# Substitutions in a nanobody against a plant leucine-rich repeat protein

The target is a leucine-rich repeat-containing N-terminal plant-type domain-containing protein from rosids.

Target sequence: MVTSSTLSNAGDALNKLHANLLDPYGVLQSWDPTLVNPCTWFHVTCNNDNSVIRVDLGNAALSGQLVPQLGQLKNLQYLELYGNNISGPIPSDIGNLTNLVSLDLYLNNFTGPIPDSLGRLTKLRFLYE

Starting nanobody, numbered sequentially along the chain: QVQLVESGGGSVQAGGSLRLSCAASGNTSSIRTVGWFRQAPGKEREGVAALAIRFGKTYYADSVKGRFTVSLDNAKNTVYLQMNSLKPEDTALYYCAADKRSILAEDILPEDYAYWGQGTQVTVSA

All structures and binding effects here are computed, and would need experiments to confirm them.

## Round 1: F55->L and D107->S

The binder is altered by F55->L in CDR2 and D107->S in CDR3. F55 lies against the target's G119 and L127, while D107 forms a salt bridge with its R125. The predicted grip loosens, so the starting design stays. The model cannot place the variant reliably. Losing the ring, the charge or both could be responsible.

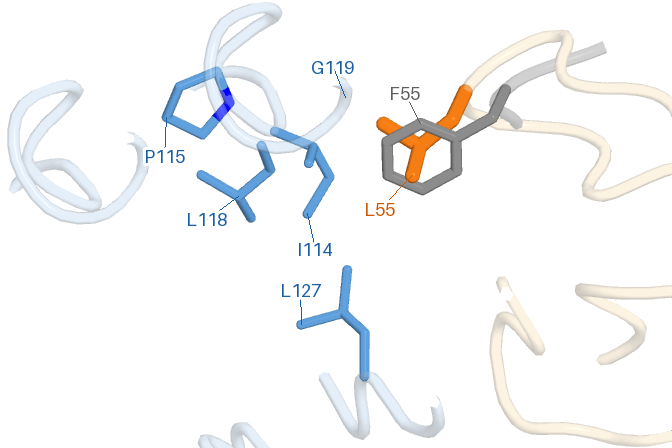
F55->L near the target's L118, G119 and L127, with the old side chain gray, the new one orange and target residues blue. Here and below, any dashes link polar atoms that lie close in one sampled model; a bond that most other predictions lack is treated as absent in the text.

## Round 2: A105->P

The next variant carries A105->P in CDR3, where alanine touches the target's R125. Predicted affinity roughly matches the best design so far, and proline is not kept. It preserves the R125 contact, and the binder's R54 and F55 now reach the target's I114. This loop apparently tolerates proline's restricted backbone without profiting from it.

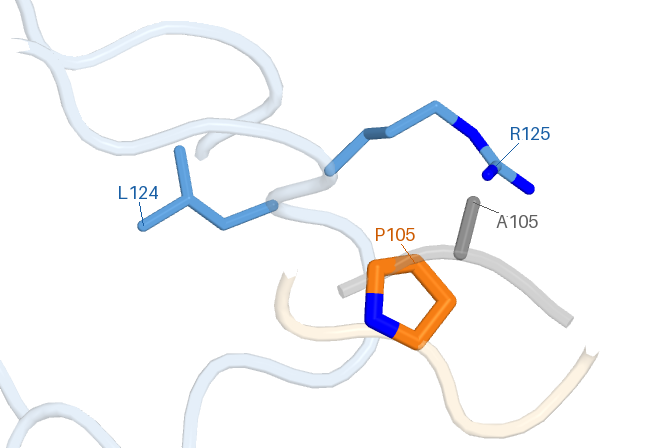
A105->P beside the target's L124 and R125.

## Round 3: L104->W and D112->G

This round combines L104->W and D112->G in CDR3. L104 touches the target's L124 and makes a backbone hydrogen bond with R125; D112 pairs with R125's charge and rests against F126. Our model suggests that the pair greatly hinders recognition, and it is dropped. No dependable complex emerges. Tryptophan may be too bulky, and glycine removes a salt bridge, but we cannot separate the effects.

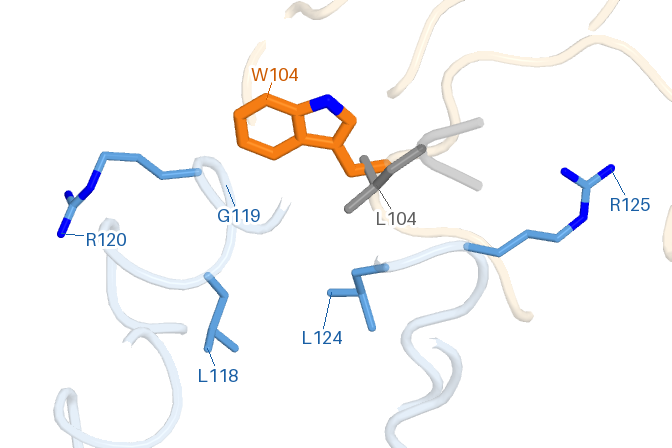
L104->W laid onto the earlier design's pose, near the target's L118, L124 and R125.

## Round 4: D112->E

Here D112->E alone lengthens the binder's acid that meets the target's R125 and F126. The modelled grip tightens, making this the best design so far. Glutamate keeps both contacts, though the binder's F55 leaves the target's G119. The extra methylene probably lets the carboxylate reach arginine more comfortably.

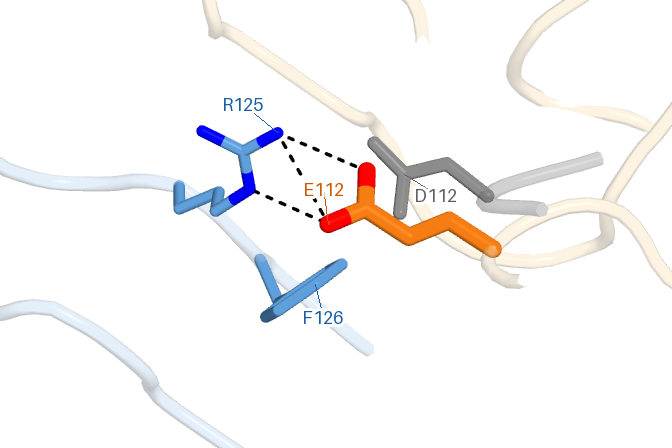
D112->E with the target's R125 and F126.

## Round 5: P110->V and E112->D

P110->V changes a CDR3 residue with no persistent target contact, while E112->D shortens the acid facing the target's R125 and F126. Computed affinity falls, and neither is kept. Valine makes no steady contact either, and aspartate retains both partners. Undoing the previous gain plausibly contributes; losing proline's rigidity might too.

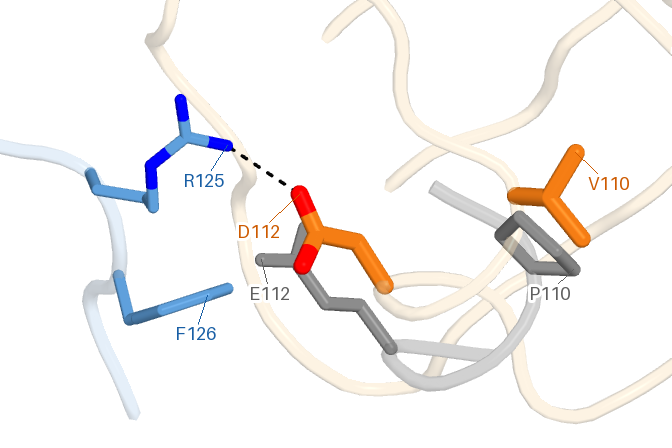
E112->D and P110->V, with the target's R125 and F126.

## Round 6: S102->Y

S102->Y replaces a CDR3 serine whose backbone hydrogen-bonds to that of the target's L127. The model suggests much poorer recognition, so serine stays. Tyrosine keeps the bond and touches the target's I114, L127 and E129. The binder's F55 gains I114, while its R54 loses a salt bridge to E129. Despite the added contacts, the ring may crowd this closely paired stretch.

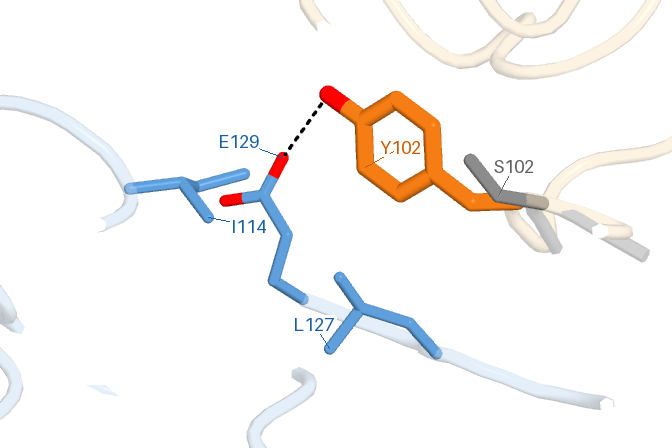
S102->Y among the target's I114, L127 and E129.

## Round 7: L104->M and E106->G

CDR3 receives L104->M and E106->G. L104 meets the target's L124 and the backbone of R125, whereas E106 has no lasting contact. The predicted grip strengthens, and both enter the best design so far. Methionine preserves leucine's interactions, and glycine makes no steady contact. Elsewhere, the binder's R32, R54 and F55 settle against the target's E129, I114 and L118, respectively. A flexible side chain or a freer backbone may seat the loop better, but neither is tested alone.

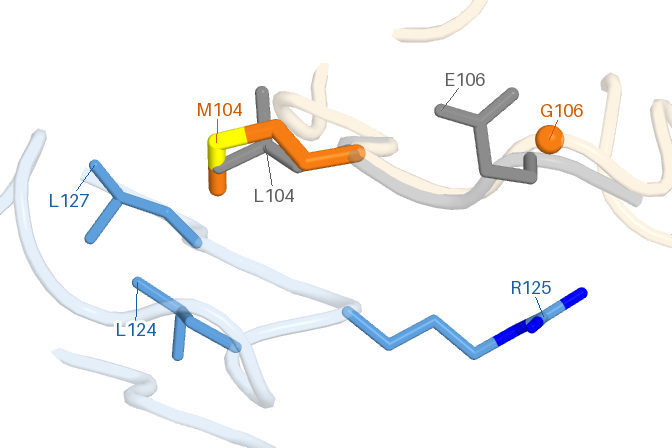
L104->M and E106->G, with the target's L124, R125 and L127.

## Round 8: E112->R

E112->R reverses the charge of the binder residue contacting the target's R125 and F126. Predicted affinity drops sharply against the best design so far, and glutamate stays. The variant finds no convincing binding position, most likely because a salt bridge has become a repulsion between arginines.

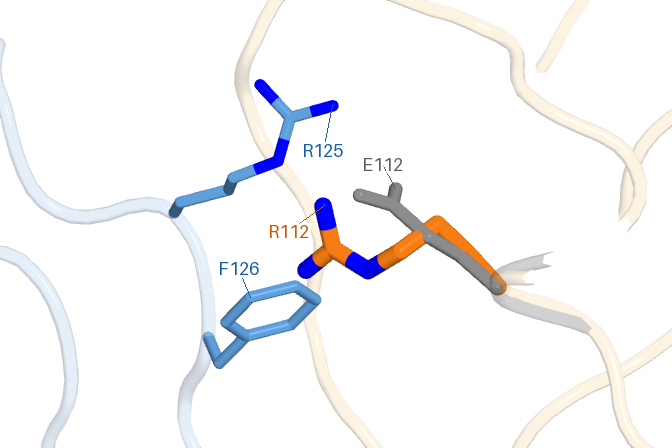
E112->R laid onto the earlier design's pose, facing the target's R125 and F126.

## Round 9: S102->R

S102->R puts a long, charged side chain where the binder pairs with the backbone of the target's L127. Our model suggests that recognition suffers badly, and the substitution is discarded. Arginine touches the target's Y128, but the backbone bond disappears. The binder's M104 gains L127, while R32 loses its packing against E129 and R54 loses both I114 and E129. Accommodating arginine seems to shift the interface.

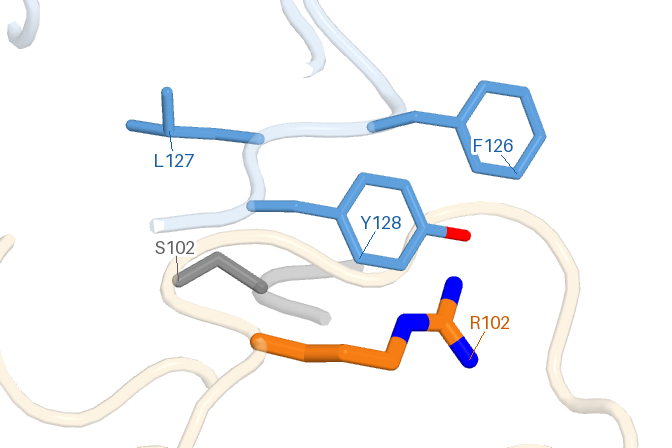
S102->R alongside the target's F126, L127 and Y128.

## Round 10: S102->M

The binder is altered by S102->M, again at the backbone link to the target's L127. The computed grip weakens, so serine remains. The link survives, but the binder's R54 trades the target's E129 for a salt bridge to D116 and a hydrogen bond to I114's backbone. F55 leaves L127, and R32 loses its packing against E129. Even an uncharged, flexible side chain appears to disturb its neighbors.

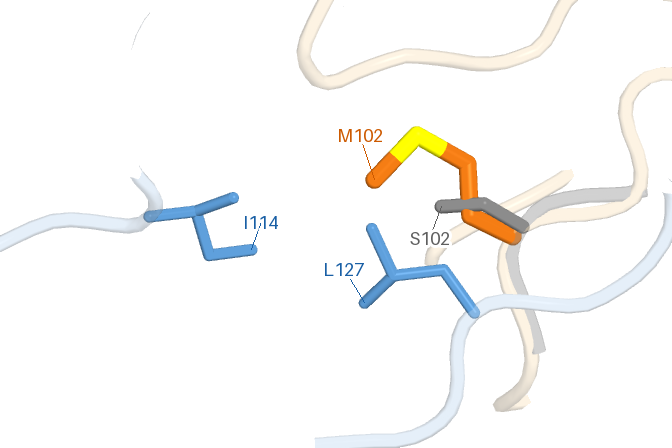
S102->M near the target's I114 and L127.

## Round 11: A105->P

A105->P returns, replacing the alanine against the target's R125 in a binder that now carries M104, G106 and E112. Predicted affinity falls steeply, and alanine stays. The model cannot settle on a complex. Proline was neutral earlier, so the loop with its new neighbors may need a conformation that proline forbids.

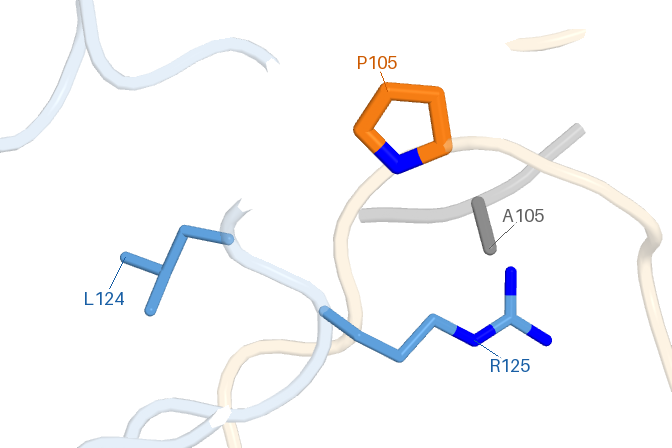
A105->P with the target's L124 and R125.

## Round 12: S102->G

S102->G removes the side chain from the binder residue bonded to the target's L127 backbone. The model suggests that this hinders recognition, and it is not kept. The bond persists, but the binder's F55 loses L127. Glycine may leave the segment too mobile; serine seems small enough to fit while restraining the backbone more.

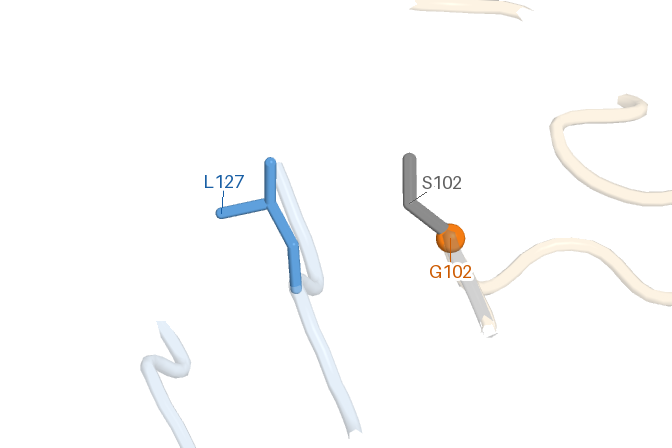
S102->G opposite the target's L127.

## Round 13: F55->K and K100->L

The binder takes F55->K in CDR2 and K100->L in CDR3. F55 covers the target's L118, G119 and L127, and K100 lies against Y128. The predicted grip loosens greatly, and both are discarded. No trustworthy complex results. Lysine probably suits that nonpolar patch poorly, though the change at 100 could also matter.

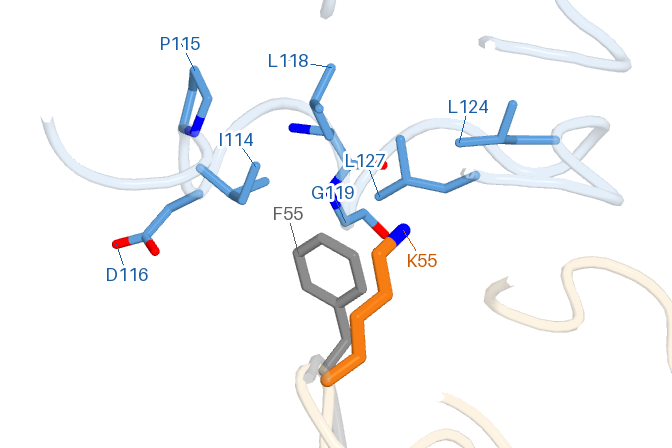
F55->K laid onto the earlier design's pose, near the target's L118, G119 and L127.

## Round 14: I103->V and E112->K

This variant carries I103->V and E112->K. Both original CDR3 residues touch the target's F126, and E112 also pairs with R125. Computed affinity is far below the best design so far, which stands. The binder's position is again uncertain. Charge reversal could suffice, as arginine at 112 suggests, leaving valine's effect unknown.

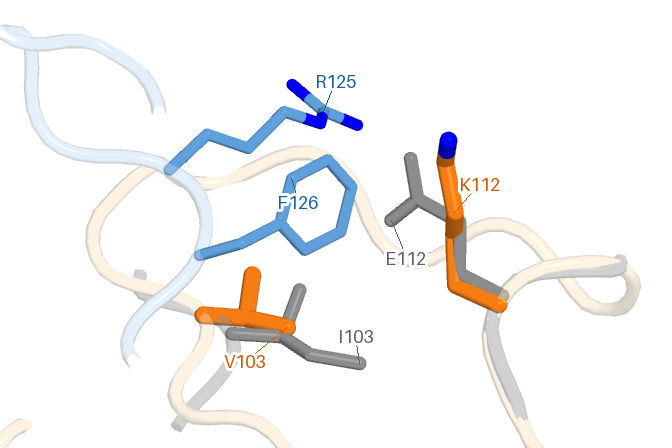
E112->K and I103->V laid onto the earlier design's pose, with the target's R125 and F126.

## Round 15: K57->L and E112->D

K57->L replaces a CDR2 lysine hydrogen-bonded to the backbone of the target's G119, and E112->D shortens the acid at R125 and F126. Our model suggests much weaker recognition, so neither is carried forward. Leucine only grazes G119, aspartate keeps its partners, and the binder's R54 leaves the target's I114. Leucine's side chain cannot donate a hydrogen bond, which may compound the cost of the shorter acid.

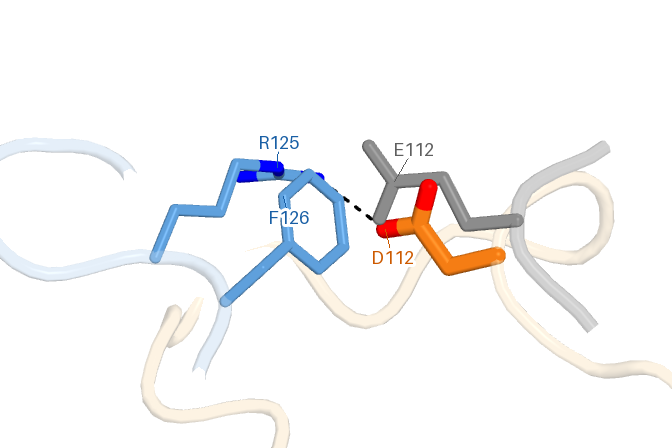
E112->D beside the target's R125 and F126.

## Round 16: R54->L

In CDR2, R54->L replaces an arginine that touches the target's I114 and forms a salt bridge with E129. The modelled grip tightens, giving a new best design so far. Leucine keeps I114 and gives up the bridge. The binder's F55 leaves L127, and R32 loses its packing against E129 but still pairs with its charge. A nonpolar neighbor probably suits I114 better, and an exposed salt bridge can be worth little.

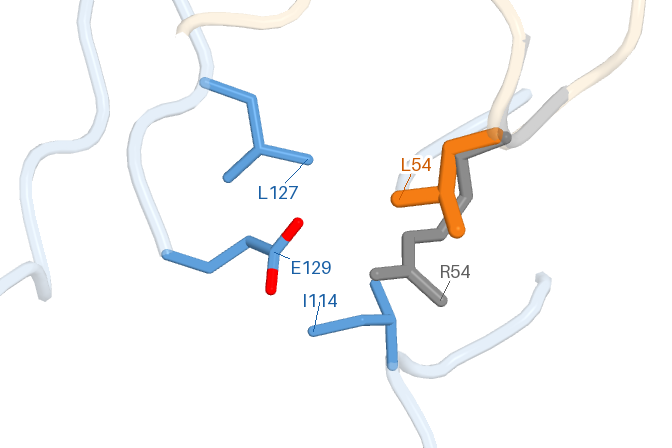
R54->L with the target's I114, L127 and E129.

## Round 17: R101->G

R101->G removes a CDR3 side chain lying against the target's F126 and Y128. Predicted affinity decreases greatly, and arginine stays. Glycine merely brushes L127 and Y128. The likely costs are lost cover for the aromatic rings and a floppier backbone.

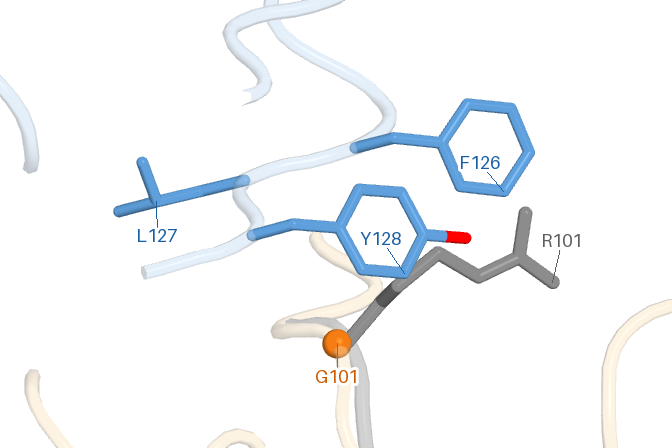
R101->G near the target's F126, L127 and Y128.

## The best design

The best design comes from round 16 and carries R54->L, L104->M, E106->G and D112->E. It is predicted to bind far better than the start, with a confidently modelled interface.

Final sequence: QVQLVESGGGSVQAGGSLRLSCAASGNTSSIRTVGWFRQAPGKEREGVAALAILFGKTYYADSVKGRFTVSLDNAKNTVYLQMNSLKPEDTALYYCAADKRSIMAGDILPEEYAYWGQGTQVTVSA

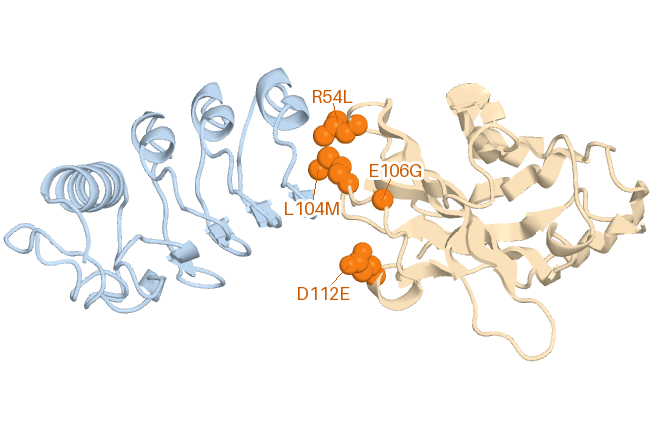
The final complex, with the target pale blue, the binder pale orange and side chains that differ from the start as orange spheres.

## What this target wants from a binder

The predictions favor a CDR3 that runs along the target's L124 to Y128, with backbone hydrogen bonds from binder position 102 to L127 and from 104 to R125. Serine is preferred at 102 over both glycine and the larger residues tried. The binder's K100, R101 and I103 cover the target's F126 and Y128, and the long side chain at 101 appears especially valuable. Methionine at 104, favored together with glycine at 106, meets the target's L124.

The target's R125 calls for acidic partners, supplied by the binder's D107 and E112, with glutamate preferred to aspartate at 112. In CDR2, the models favor leucine at 54 against the target's I114. They also retain an aromatic ring at 55 over the short helix bearing D116, L118 and G119, and a hydrogen-bond donor at 57 for G119's backbone, although those positions were only changed alongside others. In CDR1, R32 pairs with the target's E129.

The predictions argue against positive charge at 112, bulk at 102, glycine at 101 or 102, and proline at 105 once M104, G106 and E112 are in place.